A binder to this site on an SgcJ/EcaC family oxidoreductase from Actinomycetes had to meet a chemically mixed surface. Nonpolar side chains lay among charged ones along several strands, beside a helix at the start of the chain. Covering the nonpolar groups can release water favorably, but burying a charge or a backbone amide is costly unless it finds a new partner.

The target sequence was: MVGLFERQAATWNAGDAAGYAACFTLDAEYVTWVGTRYRGRADIERSHAALFRRFLRGTTMRWEIISVRTLAGGTAVVLTRGDVAKPRPRRLTRVQTYVVVDSPEGLQVASFHNTRRRPLIESLSFRAAPQTRPAG

The starting binder, a nanobody, was: QVQLAETGGGLVQPGGARTLSCAASESVSSLYGVGWYRQAPGKPRELVAEIFRSGFIFYGDSLKGRFTISRDNAANTVNLQMNNLAPEDTALYYCNALLKKRKTHKPYWGQGTQVTVSS

A model of the two together, with the target as the first chain:
Amino acid sequence: MVGLFERQAATWNAGDAAGYAACFTLDAEYVTWVGTRYRGRADIERSHAALFRRFLRGTTMRWEIISVRTLAGGTAVVLTRGDVAKPRPRRLTRVQTYVVVDSPEGLQVASFHNTRRRPLIESLSFRAAPQTRPAG
Amino acid sequence: QVQLAETGGGLVQPGGARTLSCAASESVSSLYGVGWYRQAPGKPRELVAEIFRSGFIFYGDSLKGRFTISRDNAANTVNLQMNNLAPEDTALYYCNALLKKRKTHKPYWGQGTQVTVSS
């Protein structure tokens, strides 16, 4: 598990779109924090090649694992905190869901969904409706 | 912070066996996960085996049936038993641990131990 996320971060930090996309299955689903959906490894590679030349140039990725939940068939659901920034993230403002599968090529991401935290809105909502605070 | 120390590396004949041990500065029962990785020269680091606190174990596909990971709480180690070693198993073997940090788990790496399988 850790090796998959390290490879993902290393390829991102190198601006290596092909290497980054190789962390995903051929038919992977990819949803960005703004809601853009990429379908399949080729679409992930093409889009990130363009992004690494422009908006993501010089950014580095950090990640931390919240939880790993194993499902049947060698599948895991992994929750993470993460971010990308130039030169590197000071805070991890994203909460992310990964569906990780055990494939002939090793562990790969079959589905990725990125969410940006809104802590001020979250705090206001919890003050207004305390029943919505997470149990844990 | 957790410090990890790998031991048990060295020279092994083909078909031989060896046990690697990862000692931790924290209780291994409190770590969220502990894994063994390896890196051969010119190759990316790859998963060998990984054991979570829940008891779930993942093995690398190329290692099926030859390698076993276990947690020894009394010795405070996570061990990798390697059987029927071949020259392609020659690599630097690293221990990794996930340690809780507030609401997440952060990875920590050991410095590695060399296993060399020679003819």

Residues are numbered sequentially along each chain, with no antibody numbering scheme. All structures were predicted, and every statement about binding rests on a computed assessment of their interfaces, with nothing measured.

In the starting model, the binder's framework residue Y37 and CDR2 residue E50 hydrogen-bonded to the backbone at the target's N-terminus. The aromatic CDR2 residues F52, F56 and F58 lay over target M1, V68 and T70, while CDR3 ran beside target E64 to I66. Each mutant was compared with the working design, the best obtained up to that point, which was initially this sequence.

The mutant F52I+Y59N+P107M was predicted to diminish binding severely. Binder F52 had rested against target V68, Y59 had grazed target D102, and P107 had sat against target V2 and W63. The mutant could not be placed reliably, so its new contacts were unknown and no single replacement could be blamed.

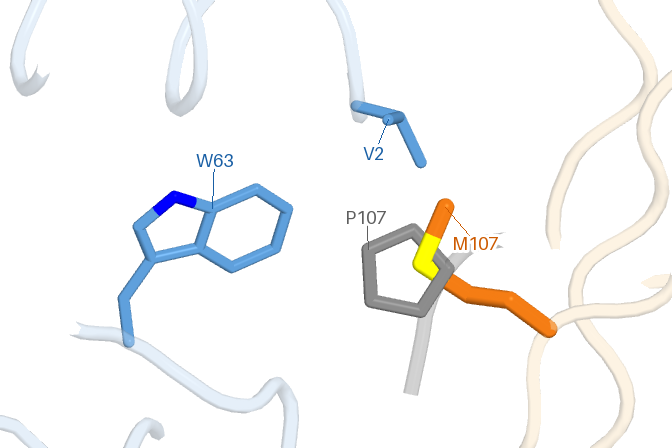
P107M beside target V2 and W63, with the old side chain in gray, the new one in orange and target residues in blue. The close-ups each come from a single predicted structure, whose polar contacts are dashed; only those that persist from model to model count as bonds in the text.

Y32S+F58M+P107T came out behind in the prediction. In CDR1, Y32 had covered target S67 and V68 and hydrogen-bonded to the V68 backbone, whereas the short serine made no consistent contact. The binder shifted, with M58 lying against target V100, V101, D102 and L107 instead of M1 and T70. Binder T107 kept target V2 but lost W63. The new methionine contacts apparently did not offset the other changes.

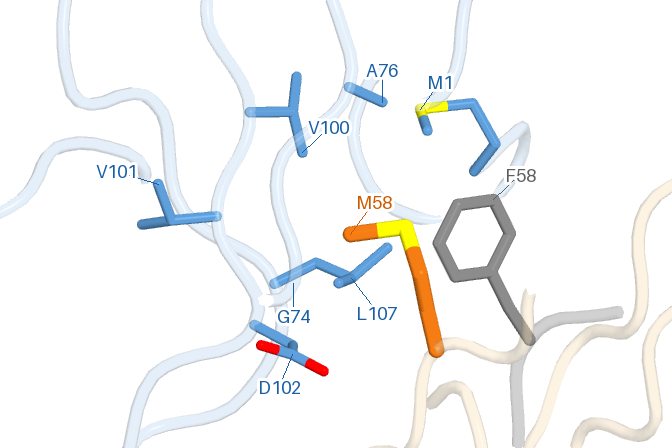
F58M among target residues including M1, V100, V101, D102 and L107.

With F58M alone, computed binding went down sharply. The methionine gave up the ring's contacts with target M1 and T70 and reached only L107. The salt bridge from binder K101 to target E64 also disappeared, suggesting that the disturbance extended beyond CDR2.

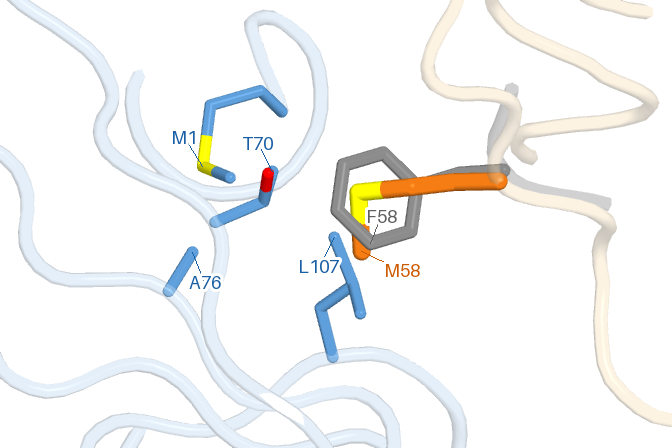
F58M with target M1, T70, A76 and L107.

T104W was strongly disfavored by the calculation. The binder's threonine had hydrogen-bonded to target E64 and lain against E64 and R81. Tryptophan yielded no dependable model of the complex, perhaps because its double ring was too bulky for the space.

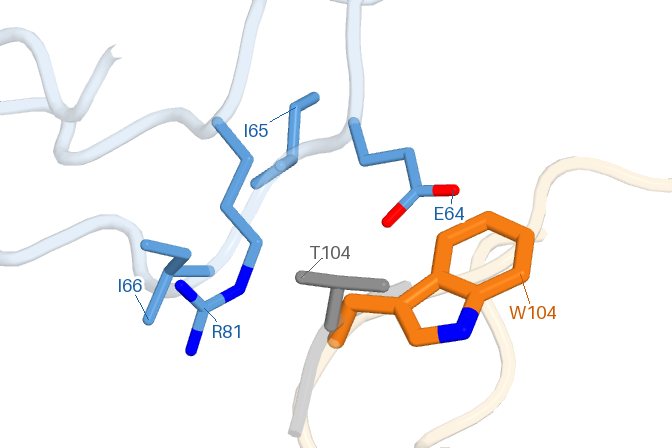
T104W beside target E64, I65, I66 and R81.

Predicted binding was also far weaker for P107R, for which no convincing arrangement was found. Proline had provided a compact nonpolar surface against target V2 and W63 while restricting the CDR3 backbone. A long, charged arginine would plausibly serve neither function.

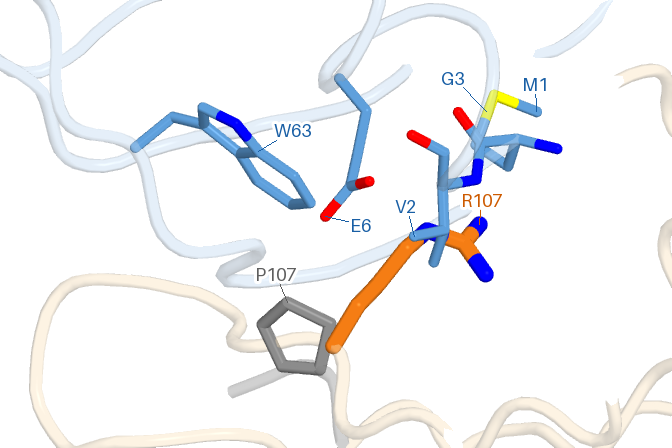
P107R, laid onto the earlier design's pose, near target M1, V2, G3, E6 and W63.

For F56M, computed binding went down. The phenylalanine had touched target T70, and the methionine touched both T70 and V68, so the contacts did not explain the decline. The working design remained the starting sequence.

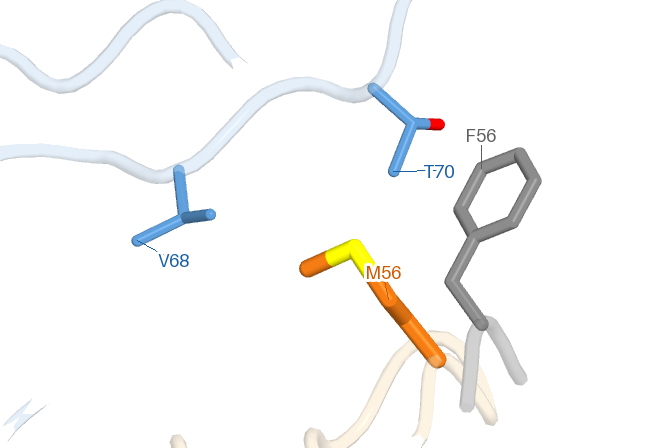
F56M next to target V68 and T70.

K103M+H105Y+P107V came out far behind in the prediction. Binder K103 had only brushed target I66, but H105 had paired backbone to backbone with target I65 and also hydrogen-bonded to the I66 backbone. The mutant had no trustworthy binding geometry. Loss of the proline against target V2 was again a possible cause, although the three replacements could not be separated.

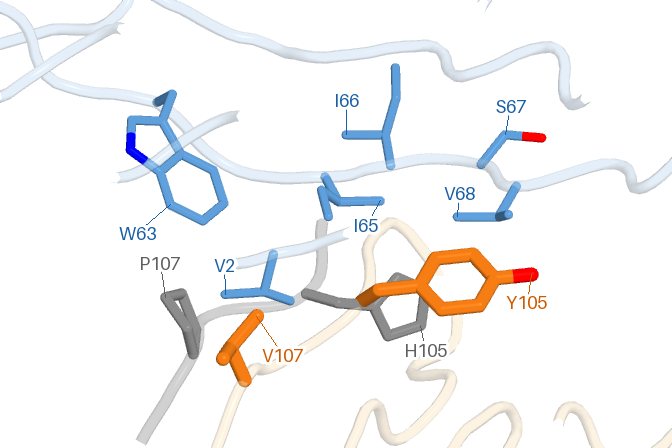
H105Y and P107V with target V2, W63 and I65 to V68.

Y59L+T104F was predicted to boost binding and became the working design. Binder L59, like the tyrosine, made only glancing contact with target D102. F104 gave up the hydrogen bond to target E64 but lay against E64, I66 and R81, and binder F52 gained contacts with target M1 and T70. A single ring may cover the isoleucine and the aliphatic stems of the charged residues without the bulk of tryptophan, though the contribution of Y59L was not isolated.

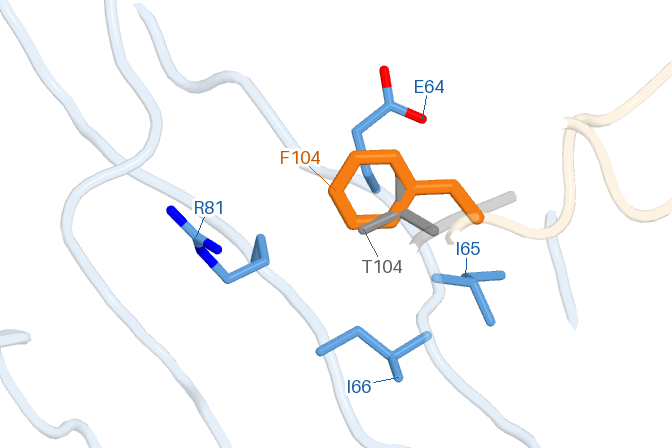
T104F against target E64, I65, I66 and R81.

On this new background, F52H+F104I made predicted binding much weaker, leaving the binder without a well-defined position. It removed one phenyl ring from target M1, V68 and T70 and another from E64, I66 and R81. Histidine is more polar and isoleucine lacks a flat face, so either could have been responsible.

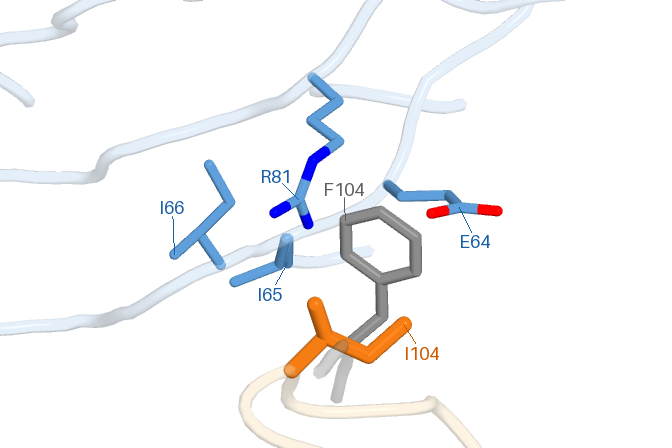
F104I near target E64, I65, I66 and R81.

Y32D+F52Y+F56M left computed binding essentially unchanged and was not carried forward. Binder D32 lost the tyrosine's hold on target V68, while Y52 kept the contacts with M1, V68 and T70. M56 retained target T70 and exchanged L71 and G74 for A72, and binder L59 gained a backbone hydrogen bond to target D102. Either Y32 mattered little here or gains elsewhere balanced its loss.

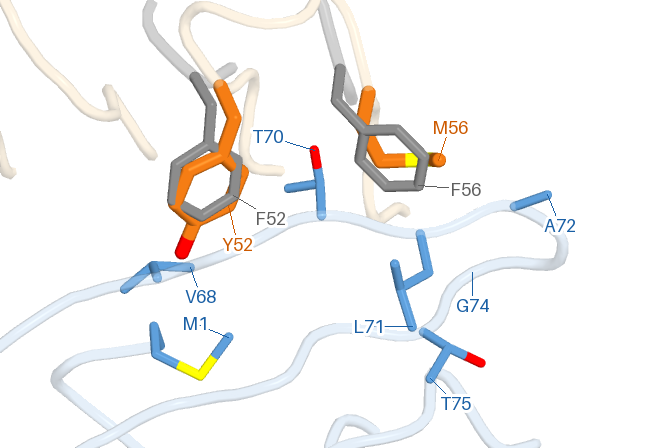
F56M and F52Y with target residues including M1, V68, T70 and A72.

The calculation disfavored K103R. Both side chains put a positive charge near target R81, but with arginine the neighboring binder residue F104 lost its contacts with target I66 and R81. In this setting the larger group may have unsettled the ring.

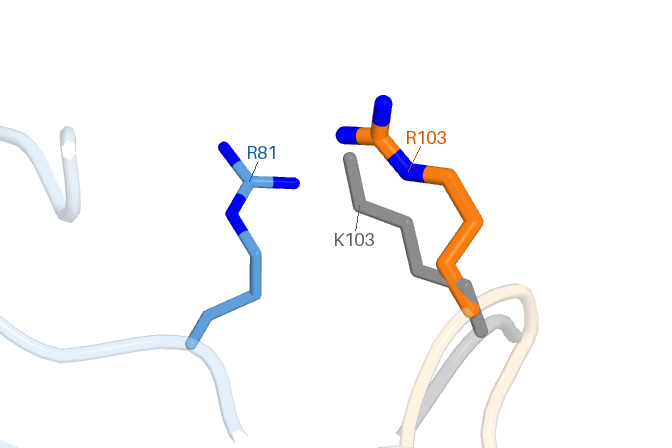
K103R near target R81.

With H105L, computed binding went up, and the replacement joined the working design. Leucine preserved the backbone pairing with target I65 and touched I65 and S67, although the hydrogen bond to the I66 backbone was lost. Binder R45 also formed a salt bridge with target E6, as W109 lost its hydrogen bond to that residue. A nonpolar side chain probably suited this stretch of strand because it is cheaper to bury than histidine.

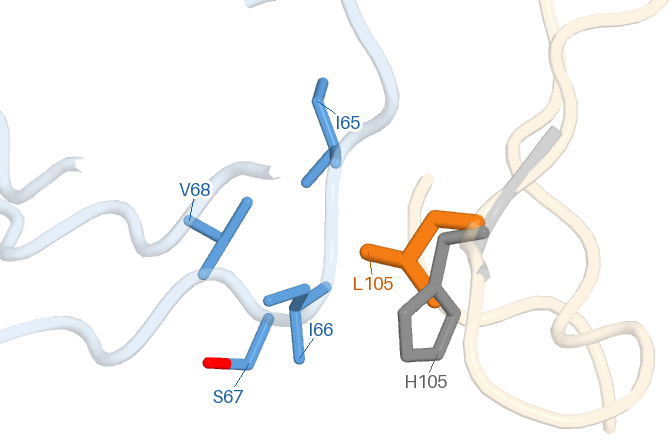
H105L along target I65, I66, S67 and V68.

F58M, now made in this working design, came out behind in the prediction. The ring had spanned target M1, G74, A76, D102 and L107, whereas methionine made only marginal contacts there. Binder S54 also lost its hydrogen bond to target T70, consistent with a looser fit of CDR2.

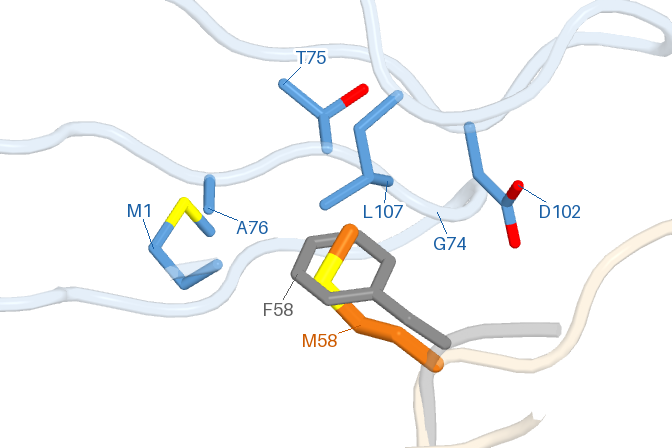
F58M with target M1, G74, T75, A76, D102 and L107.

F56M+F58M+K103R was favored by the calculation and became the working design, even though each replacement had been disfavored alone on some earlier background. M56 kept target T70 but released G74, and M58 settled among target T75, A76, V100, V101, D102 and L107. Binder L59 gained contacts with target D102, G106 and L107, while Y32 left V68 and R103 stayed near the like charge of R81. Two flexible side chains together may have let CDR2 seat more closely, but no variant separated this from the effect of K103R.

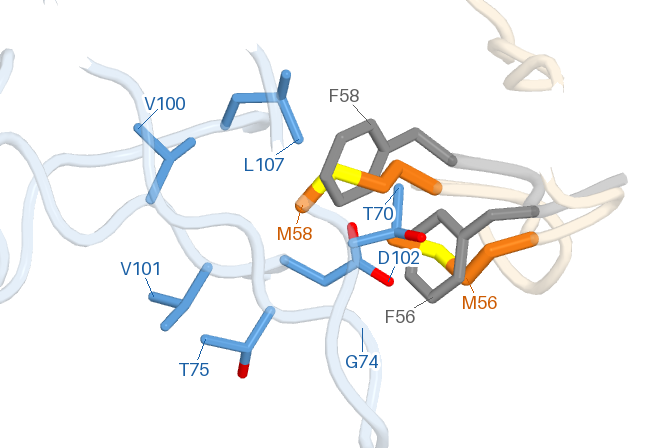
F58M and F56M with target T70, G74, T75, V100, V101, D102 and L107.

E50V+F52I was predicted to diminish binding greatly, and no credible complex emerged. Binder E50 had hydrogen-bonded to the backbone of target M1, which a valine side chain cannot do, and F52 had bridged M1, V68 and T70. Both replacements probably weakened the hold on the N-terminus, in unknown proportion.

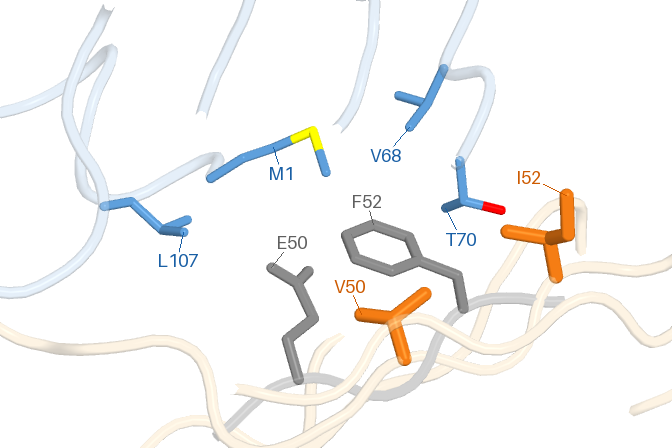
F52I and E50V near target M1, V68, T70 and L107.

The best design overall was therefore F56M+F58M+Y59L+K103R+T104F+H105L, which came out far ahead of the start in the prediction and had a confidently modelled interface.

Its sequence was: QVQLAETGGGLVQPGGARTLSCAASESVSSLYGVGWYRQAPGKPRELVAEIFRSGMIMLGDSLKGRFTISRDNAANTVNLQMNNLAPEDTALYYCNALLKKRRFLKPYWGQGTQVTVSS

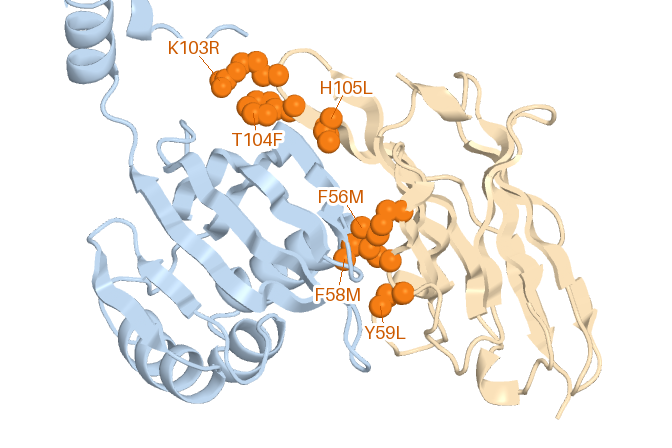
The final complex, with the target in pale blue, the binder in pale orange and side chains that differ from the start as orange spheres.

The predictions favored a binder that held the target's N-terminus with hydrogen bonds from Y37 and E50 and covered the neighboring strands with mostly nonpolar side chains. In CDR3, they favored phenylalanine at 104 over target E64, I66 and R81, leucine at 105 with its backbone paired to target I65, and proline at 107 against target V2. Salt bridges from binder R45 to target E6 and from K106 to target E64 accompanied these contacts. In CDR2, they favored phenylalanine at 52 over target M1, V68 and T70, with tyrosine apparently tolerated. Methionines at 56 and 58 were favored only as a pair, alongside R103 and L59, with M58 and L59 covering the patch around target D102 and L107. The changes to avoid were tryptophan at 104 and any of F56M, F58M or K103R made singly. Every mutant that replaced P107, or put isoleucine or histidine at 52, was also disfavored, although most of these carried other replacements.